Researcher: A lone aspartate sits on a loop in an otherwise helical site of this bacterial DUF1905 domain-containing protein.

The target is: MKIEYDAIIQKDEEHNGSYCDIPFDVLETFGKKRLKIKAIIDTVEYRGLLTPMGGKYGLFMNKEVRDKVGKTYGDTVHISIEEDTQPRVVEIPQDLLEAMLAADVKPFFDSLSFTHQKEYVQWILDAKKEETRQNRLLKAIEMMHNKIKTR

The starting minibinder is: NENESEEERKDREEFYKNAFNLMFRVAKKRFEKEIKEVGISEEELEKEKKKIFDKLYEEYGKKNIGNYVKLLKILIKHMIIEFKKLLKKFKQ

A model of the two together, with the target as the first chain:
């Protein structure tokens, strides 16, 4: 489900930012009142949470997004918006993946929440020396073998 | 390799020991049912573990593999073979 429309960039007086109106019924269109979305504003990709604020919907843009678009208050942008249905997926380093497969702990890792998976992966990635990384790989696999959900 | 320092040898041996113990536990779990059916005691299994440790050390652990993941893959492959032999031995 992809919705395309033009909108005028408006000033958000309360948050010192900018937004564009949402000219359609979010619940009717997507079946949800709160959802993750992917939007293209002119040519700039935006990902975020679409949620009502005081009973209203708006596509809020920070200065970074506005600078990339190269437009400001009163300017018109073309917006393409769709639900972001992709699950959050942790990118697994190849050495960790192969160690998990060799030790039969990949199914356990897959059963973990995104947060727990990220904690394991980030711990491996934070190692600055190869020896430290190897020791952390060993420990992580041992922890998963013992069904320990978090680092 | 052939010009390995004492510190490098100690690191290699510790690395092998840790990898072996992990893969032994993985294999033990894979064959948990068979071990129980055959009736192998924990004491008997520990004696066999030492024999497997020494055998695979001589074949694979003395060489500097330099890669934990590569060592794990080699050990689990051969550990499965050793467990099958062990099960046949105690089955009579």
């Amino acid at each position: 489900m992809k919705i395309e429309y033009d909108a005028i960039i408006q000033k958000d007086e309360e948050h010192n930012g900018s937004y564009c109106d949402i000219p359609f019924d979010v619940l009717e269109t997507f079946g949800k009142k709160r959802l993750k979305i992917k939007a293209i504003i002119d040519t700039v990709e935006y990902r975020g949470l679409l949620t009502p604020m005081g009973g209203k919907y708006g596509l809020f843009m920070n200065k970074e997004v506005r600078d990339k678009v190269g437009k400001t208050y009163g300017d018109t942008v073309h917006i393409s918006i769709e639900e972001d249905t992709q699950p959050r997926v942790v990118e697994i380093p190849q050495d960790l993946l192969e160690a998990m497969l060799a030790a039969d702990v990949k199914p356990f890792f897959d059963s973990l929440s995104f947060t727990h998976q990220k904690e394991y992966v980030q711990w491996i990635l934070d190692a600055k020396k190869e020896e430290t990384r190897q020791n952390r790989l060993l420990k992580a696999i041992e922890m998963m073998h013992n069904k320990i959900k978090t680092r | 390799n052939e010009n390995e320092s004492e510190e490098e040898r100690k690191d290699r041996e510790e690395f092998y020991k840790n990898a072996f113990n992990l893969m032994f536990r993985v294999a033990k779990k894979r064959f948990e049912k068979e071990i129980k059916e055959v009736g192998i005691s924990e004491e008997e299994l520990e004696k066999e573990k030492k024999k497997i440790f020494d055998k695979l050390y001589e074949e694979y652990g003395k060489k500097n593999i330099g890669n934990y993941v590569k060592l794990l893959k080699i050990l689990i492959k051969h550990m499965i073979i050793e467990f099958k032999k062990l099960l046949k031995k105690f089955k009579q």

How do they meet?

Modeller: Every structure and binding outcome here is predicted, and none is measured. That aspartate, Asp104, forms a salt bridge with Arg30 on the binder's first helix, which also lies against target Ala103, Leu138 and Ile141. The binder's third helix covers target Glu98, Ala99 and Leu137.

Researcher: What about glutamine in place of Arg25 and asparagine in place of Lys29, on the first helix?

Modeller: That design scores far above the start. Arg25's salt bridge to target Glu142 disappears, both new residues graze target His145, and binder Phe15 gains contact with Leu138. These contacts do not readily explain the gain, and neither replacement can be credited alone. This becomes the template, the best design so far, on which replacements are made.

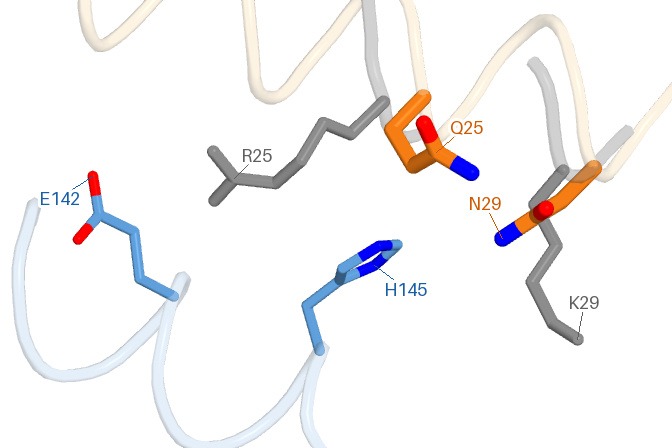
Glutamine in place of Arg25 and asparagine in place of Lys29, with old side chains gray, new ones orange, and target Glu142 and His145 blue. Only one of the repeated predictions is pictured each time, with dashes for its possible hydrogen bonds; only those that persist from model to model count as bonds in the text.

Researcher: Phenylalanine in place of Met23, with histidine in place of Leu72 on the third helix?

Modeller: It ranks far lower, so the template stays. Met23 rests on target Ala103 and Leu72 on Ala99, but the variant has no reliable placement. A bulky ring or a polar one may suit these small nonpolar residues poorly.

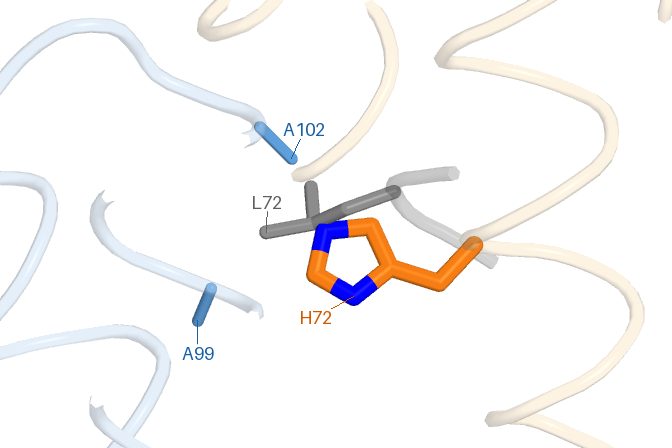
Histidine in place of Leu72, overlaid on the template's pose, with target Ala99 and Ala102.

Researcher: Valine in place of Leu72 and histidine in place of Lys73?

Modeller: This is much less likely to bind, by the model, and is dropped. Its docking is uncertain. Weakening both Leu72's contact with target Ala99 and Lys73's salt bridge to Glu98 could be responsible.

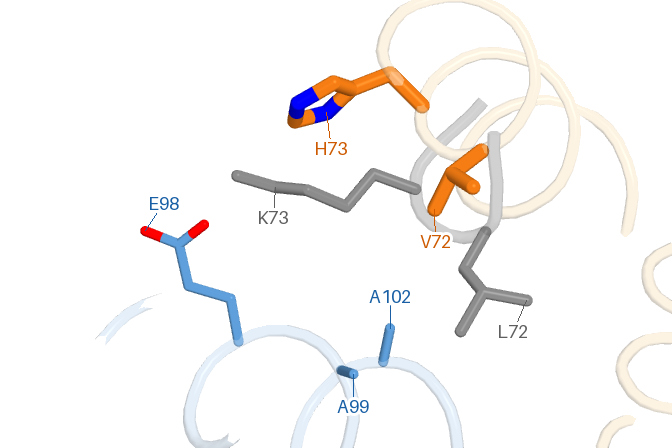
Valine in place of Leu72 and histidine in place of Lys73, overlaid on the template's pose, with target Glu98, Ala99 and Ala102.

Researcher: Tryptophan in place of Ile76, farther along that helix?

Modeller: It is expected to hurt badly, so isoleucine stays. Ile76 only brushes target Ala102, and with tryptophan no convincing complex emerges. The large ring may lack room.

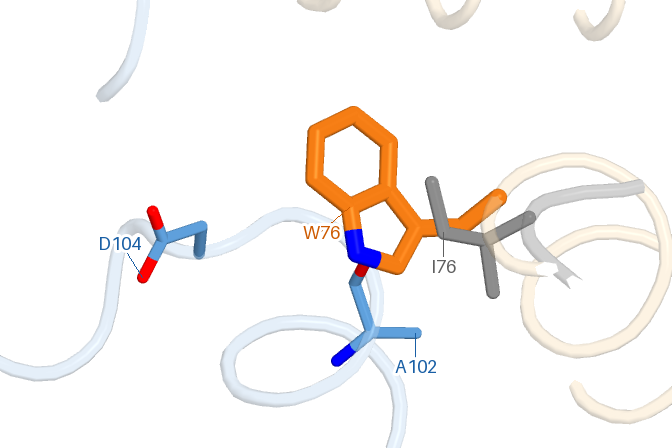
Tryptophan in place of Ile76, with target Ala102 and Asp104.

Researcher: Arginine in place of Val26, on the first helix?

Modeller: The modelled interface deteriorates sharply, and valine remains. Val26 nestles against target Ala103 and Asp104. Arginine could in principle pair with the aspartate, but the binder cannot be placed with confidence, perhaps because this spot needs something compact.

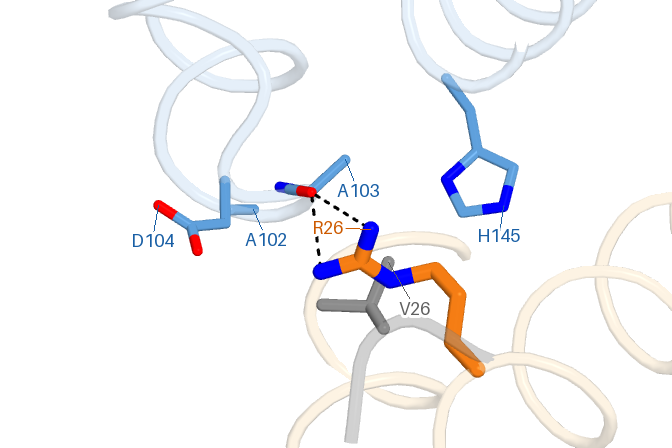
Arginine in place of Val26, with target Ala102, Ala103, Asp104 and His145.

Researcher: Methionine in place of Val69, on the third helix?

Modeller: It scores far below the template and is set aside. Val69 sits against target Asp95 and Glu98, whereas the variant's position is unresolved. A short, branched side chain may fit better than a long, flexible one.

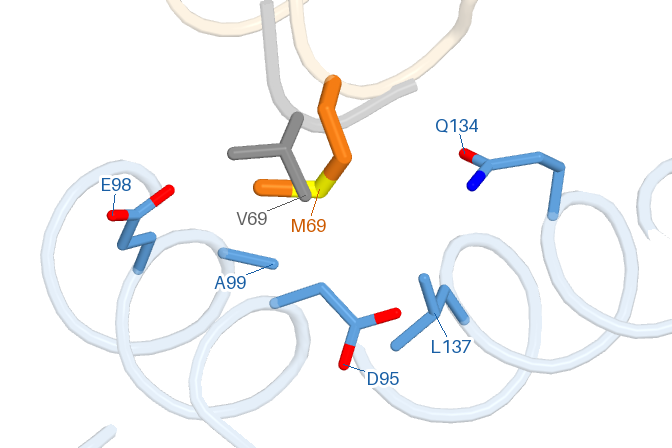
Methionine in place of Val69, with target Asp95, Glu98, Ala99, Gln134 and Leu137.

Researcher: Lysine in place of Gly66, in a binder loop?

Modeller: The modelled interface improves, making this the template. Glycine has no stable contact, while lysine lightly touches target Glu131 and Gln134, plausibly complementing the glutamate's charge. Binder Asp11 no longer sits close to that like charge. Binder Tyr68 and Val69 also gain contact with Ala99, and Leu72 with Ala102.

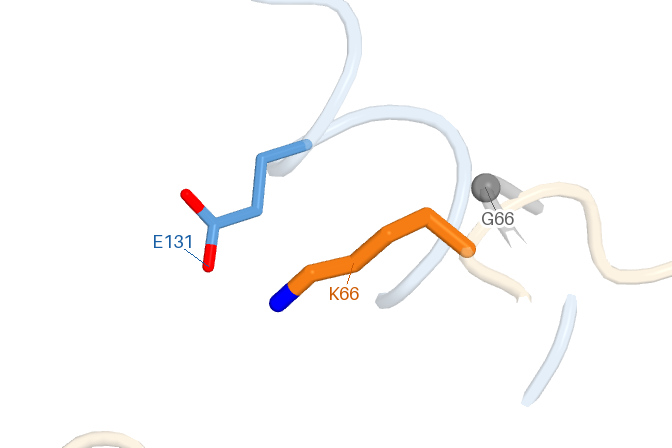
Lysine in place of Gly66, with the earlier binder overlaid on the new pose beside target Glu131.

Researcher: Threonine in place of Phe15 on the first helix, and glutamine in place of Tyr68 on the third?

Modeller: The design ranks about level, leaving the template unchanged. Phe15 lies against target Gln134 and Leu138, while threonine merely skims Leu138. Glutamine gives up tyrosine's contacts with Ala99, Leu137 and Ile141 but keeps the backbone hydrogen bond to Gln134. New packing, including binder Leu22 against Glu142, may compensate.

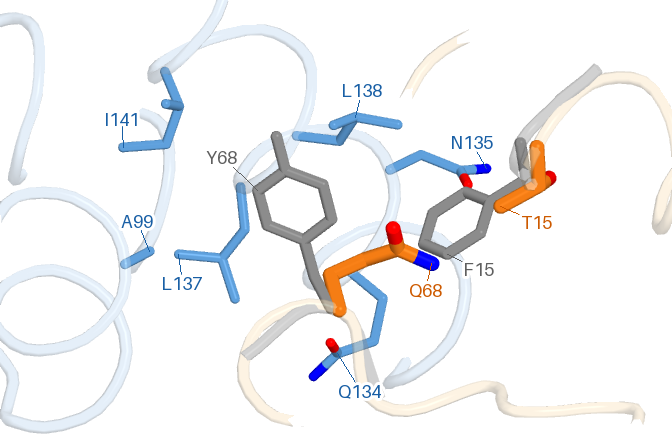
Threonine in place of Phe15 and glutamine in place of Tyr68, with target Ala99, Gln134, Leu137, Leu138 and Ile141.

Researcher: Leucine in place of Arg30 and phenylalanine in place of Leu72?

Modeller: Together they are expected to hurt greatly, and neither is kept. Phenylalanine reaches target Leu138 and Ile141 as well as Ala99. Leucine still touches Asp104, but loses arginine's salt bridge there and its hydrogen bond to the Ala102 backbone. Losing those bonds may be costly, though the ring could also disturb the fit.

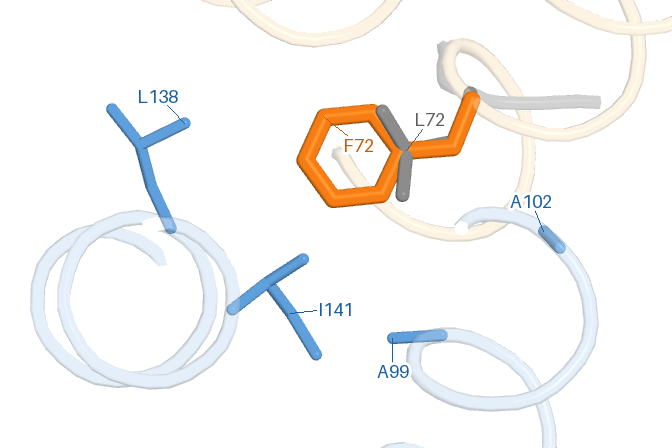
Phenylalanine in place of Leu72, with target Ala99, Ala102, Leu138 and Ile141.

Researcher: Serine in place of Lys66 and methionine in place of Tyr68?

Modeller: This scores about the same, so the template holds. Serine grazes target Gln134 but no longer Glu131. Methionine preserves the backbone bond to Gln134 and most of tyrosine's packing, which may explain the tie.

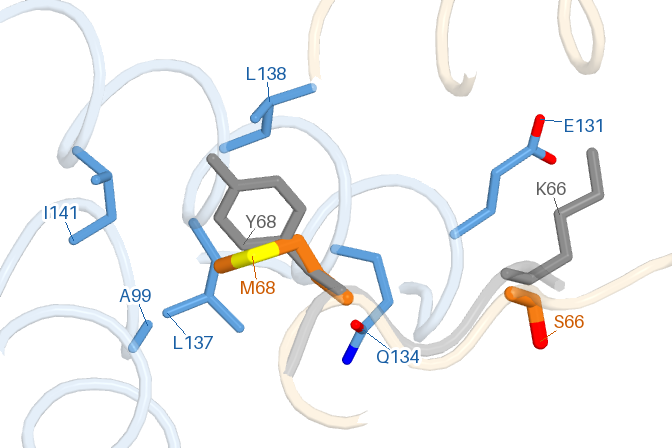
Serine in place of Lys66 and methionine in place of Tyr68, with target Ala99, Glu131, Gln134, Leu137, Leu138 and Ile141.

Researcher: Alanine in place of Tyr68?

Modeller: That is more likely to bind, by the model, and becomes the template. Alanine retains the backbone bond to target Gln134 and contact with Leu137, giving up Ala99, Leu138 and Ile141. Binder Ala19 takes over from Asn18 against Leu138, and Leu22 meets Glu142, although Asp11 is again near Glu131. Removing the ring may let the first helix settle better.

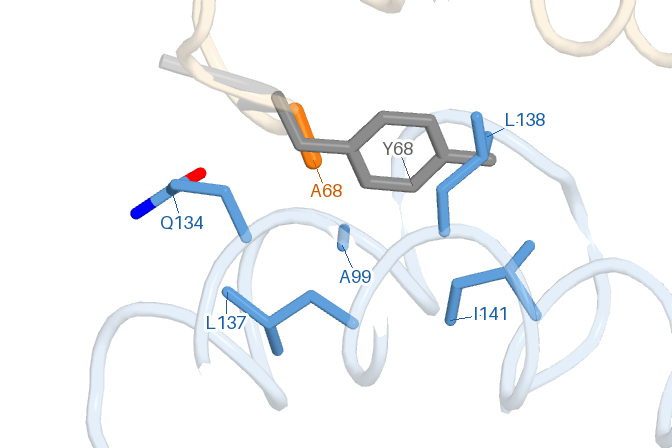
Alanine in place of Tyr68, with target Ala99, Gln134, Leu137, Leu138 and Ile141.

Researcher: Valine in place of Lys73?

Modeller: The ranking hardly moves, and lysine stays. The salt bridge to target Glu98 gives way to a faint contact with Ala102. New packing of binder Lys66 against Glu131 and Leu72 against Ile141 may offset the loss.

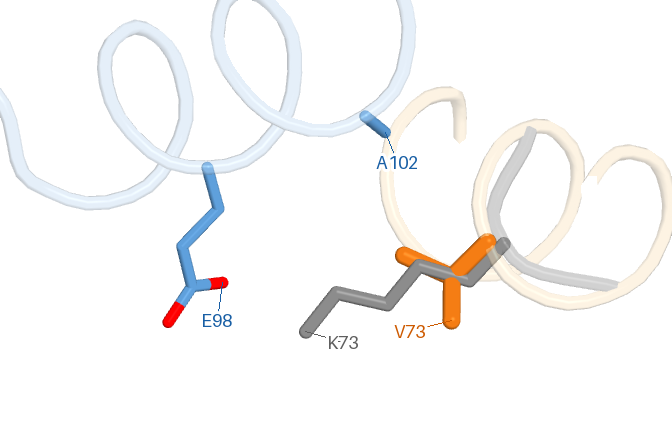
Valine in place of Lys73, with target Glu98 and Ala102.

Researcher: Valine in place of Leu72, this time alone?

Modeller: It ranks alongside the template, which is retained. Leucine's packing against target Ala99 becomes light contact with Ala102, Leu138 and Ile141. The earlier drop with valine may therefore reflect the accompanying histidine, the combination or the different template.

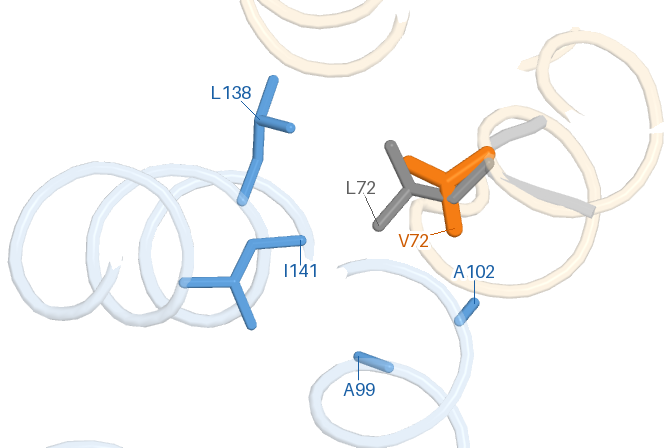
Valine in place of Leu72, with target Ala99, Ala102, Leu138 and Ile141.

Researcher: Arginine in place of Lys73?

Modeller: It is expected to make little difference and is not adopted. Arginine carries the same charge and preserves the salt bridge to target Glu98, adding some packing there without evident benefit.

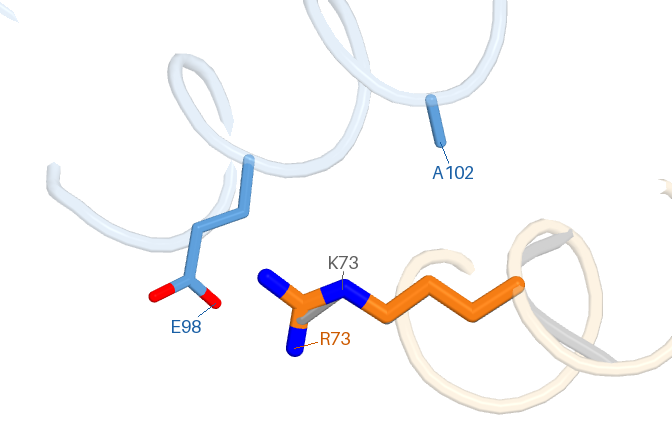
Arginine in place of Lys73, with target Glu98 and Ala102.

Researcher: Isoleucine in place of Ala68?

Modeller: The modelled interface is about as good, so alanine remains. Isoleucine keeps the backbone bond to target Gln134 and the Leu137 contact. It reaches Leu138 as binder Ala19 loses it, possibly an even trade.

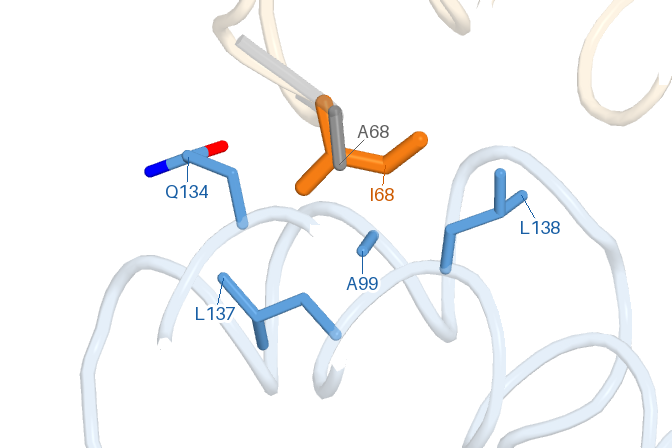
Isoleucine in place of Ala68, with target Ala99, Gln134, Leu137 and Leu138.

Researcher: Which design ranks highest overall?

Modeller: The one carrying Gln25, Asn29, Lys66 and Ala68, which scores far above the start: NENESEEERKDREEFYKNAFNLMFQVAKNRFEKEIKEVGISEEELEKEKKKIFDKLYEEYGKKNIKNAVKLLKILIKHMIIEFKKLLKKFKQ

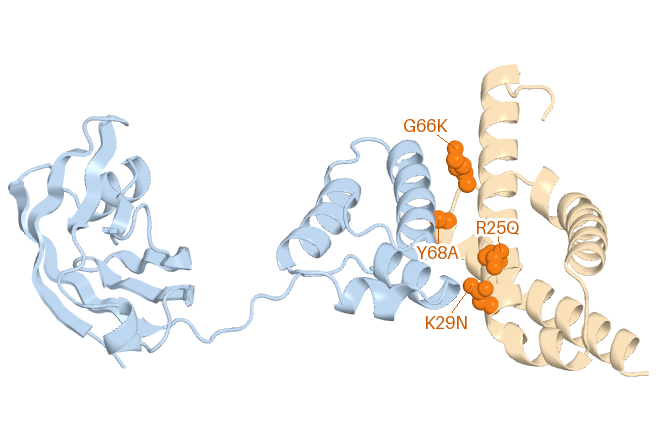
The whole final complex, with the target pale blue, the binder pale orange and side chains that differ from the start as orange spheres.

Researcher: What does this target want from a binder?

Modeller: The predictions favor a largely nonpolar first-helix face, with Ala19 and Leu22 against target Leu138 and Ile141, and Met23 and compact Val26 against Ala103. Polar residues flank it in the best design: Gln25 rests on target His145, Arg30 pairs with Asp104, and loop residue Lys66 bonds with Glu131 and Asn135.

On the third helix, they favor valine at 69 and leucine or valine at 72. Position 68 bonds to target Gln134 with every side chain tried, and alanine or isoleucine suits it best. The charge at 73 appears dispensable. They argue against arginine at 26, methionine at 69 and tryptophan at 76. They also disfavor three pairs, without isolating either member: Phe23 with His72, Val72 with His73, and Leu30 with Phe72.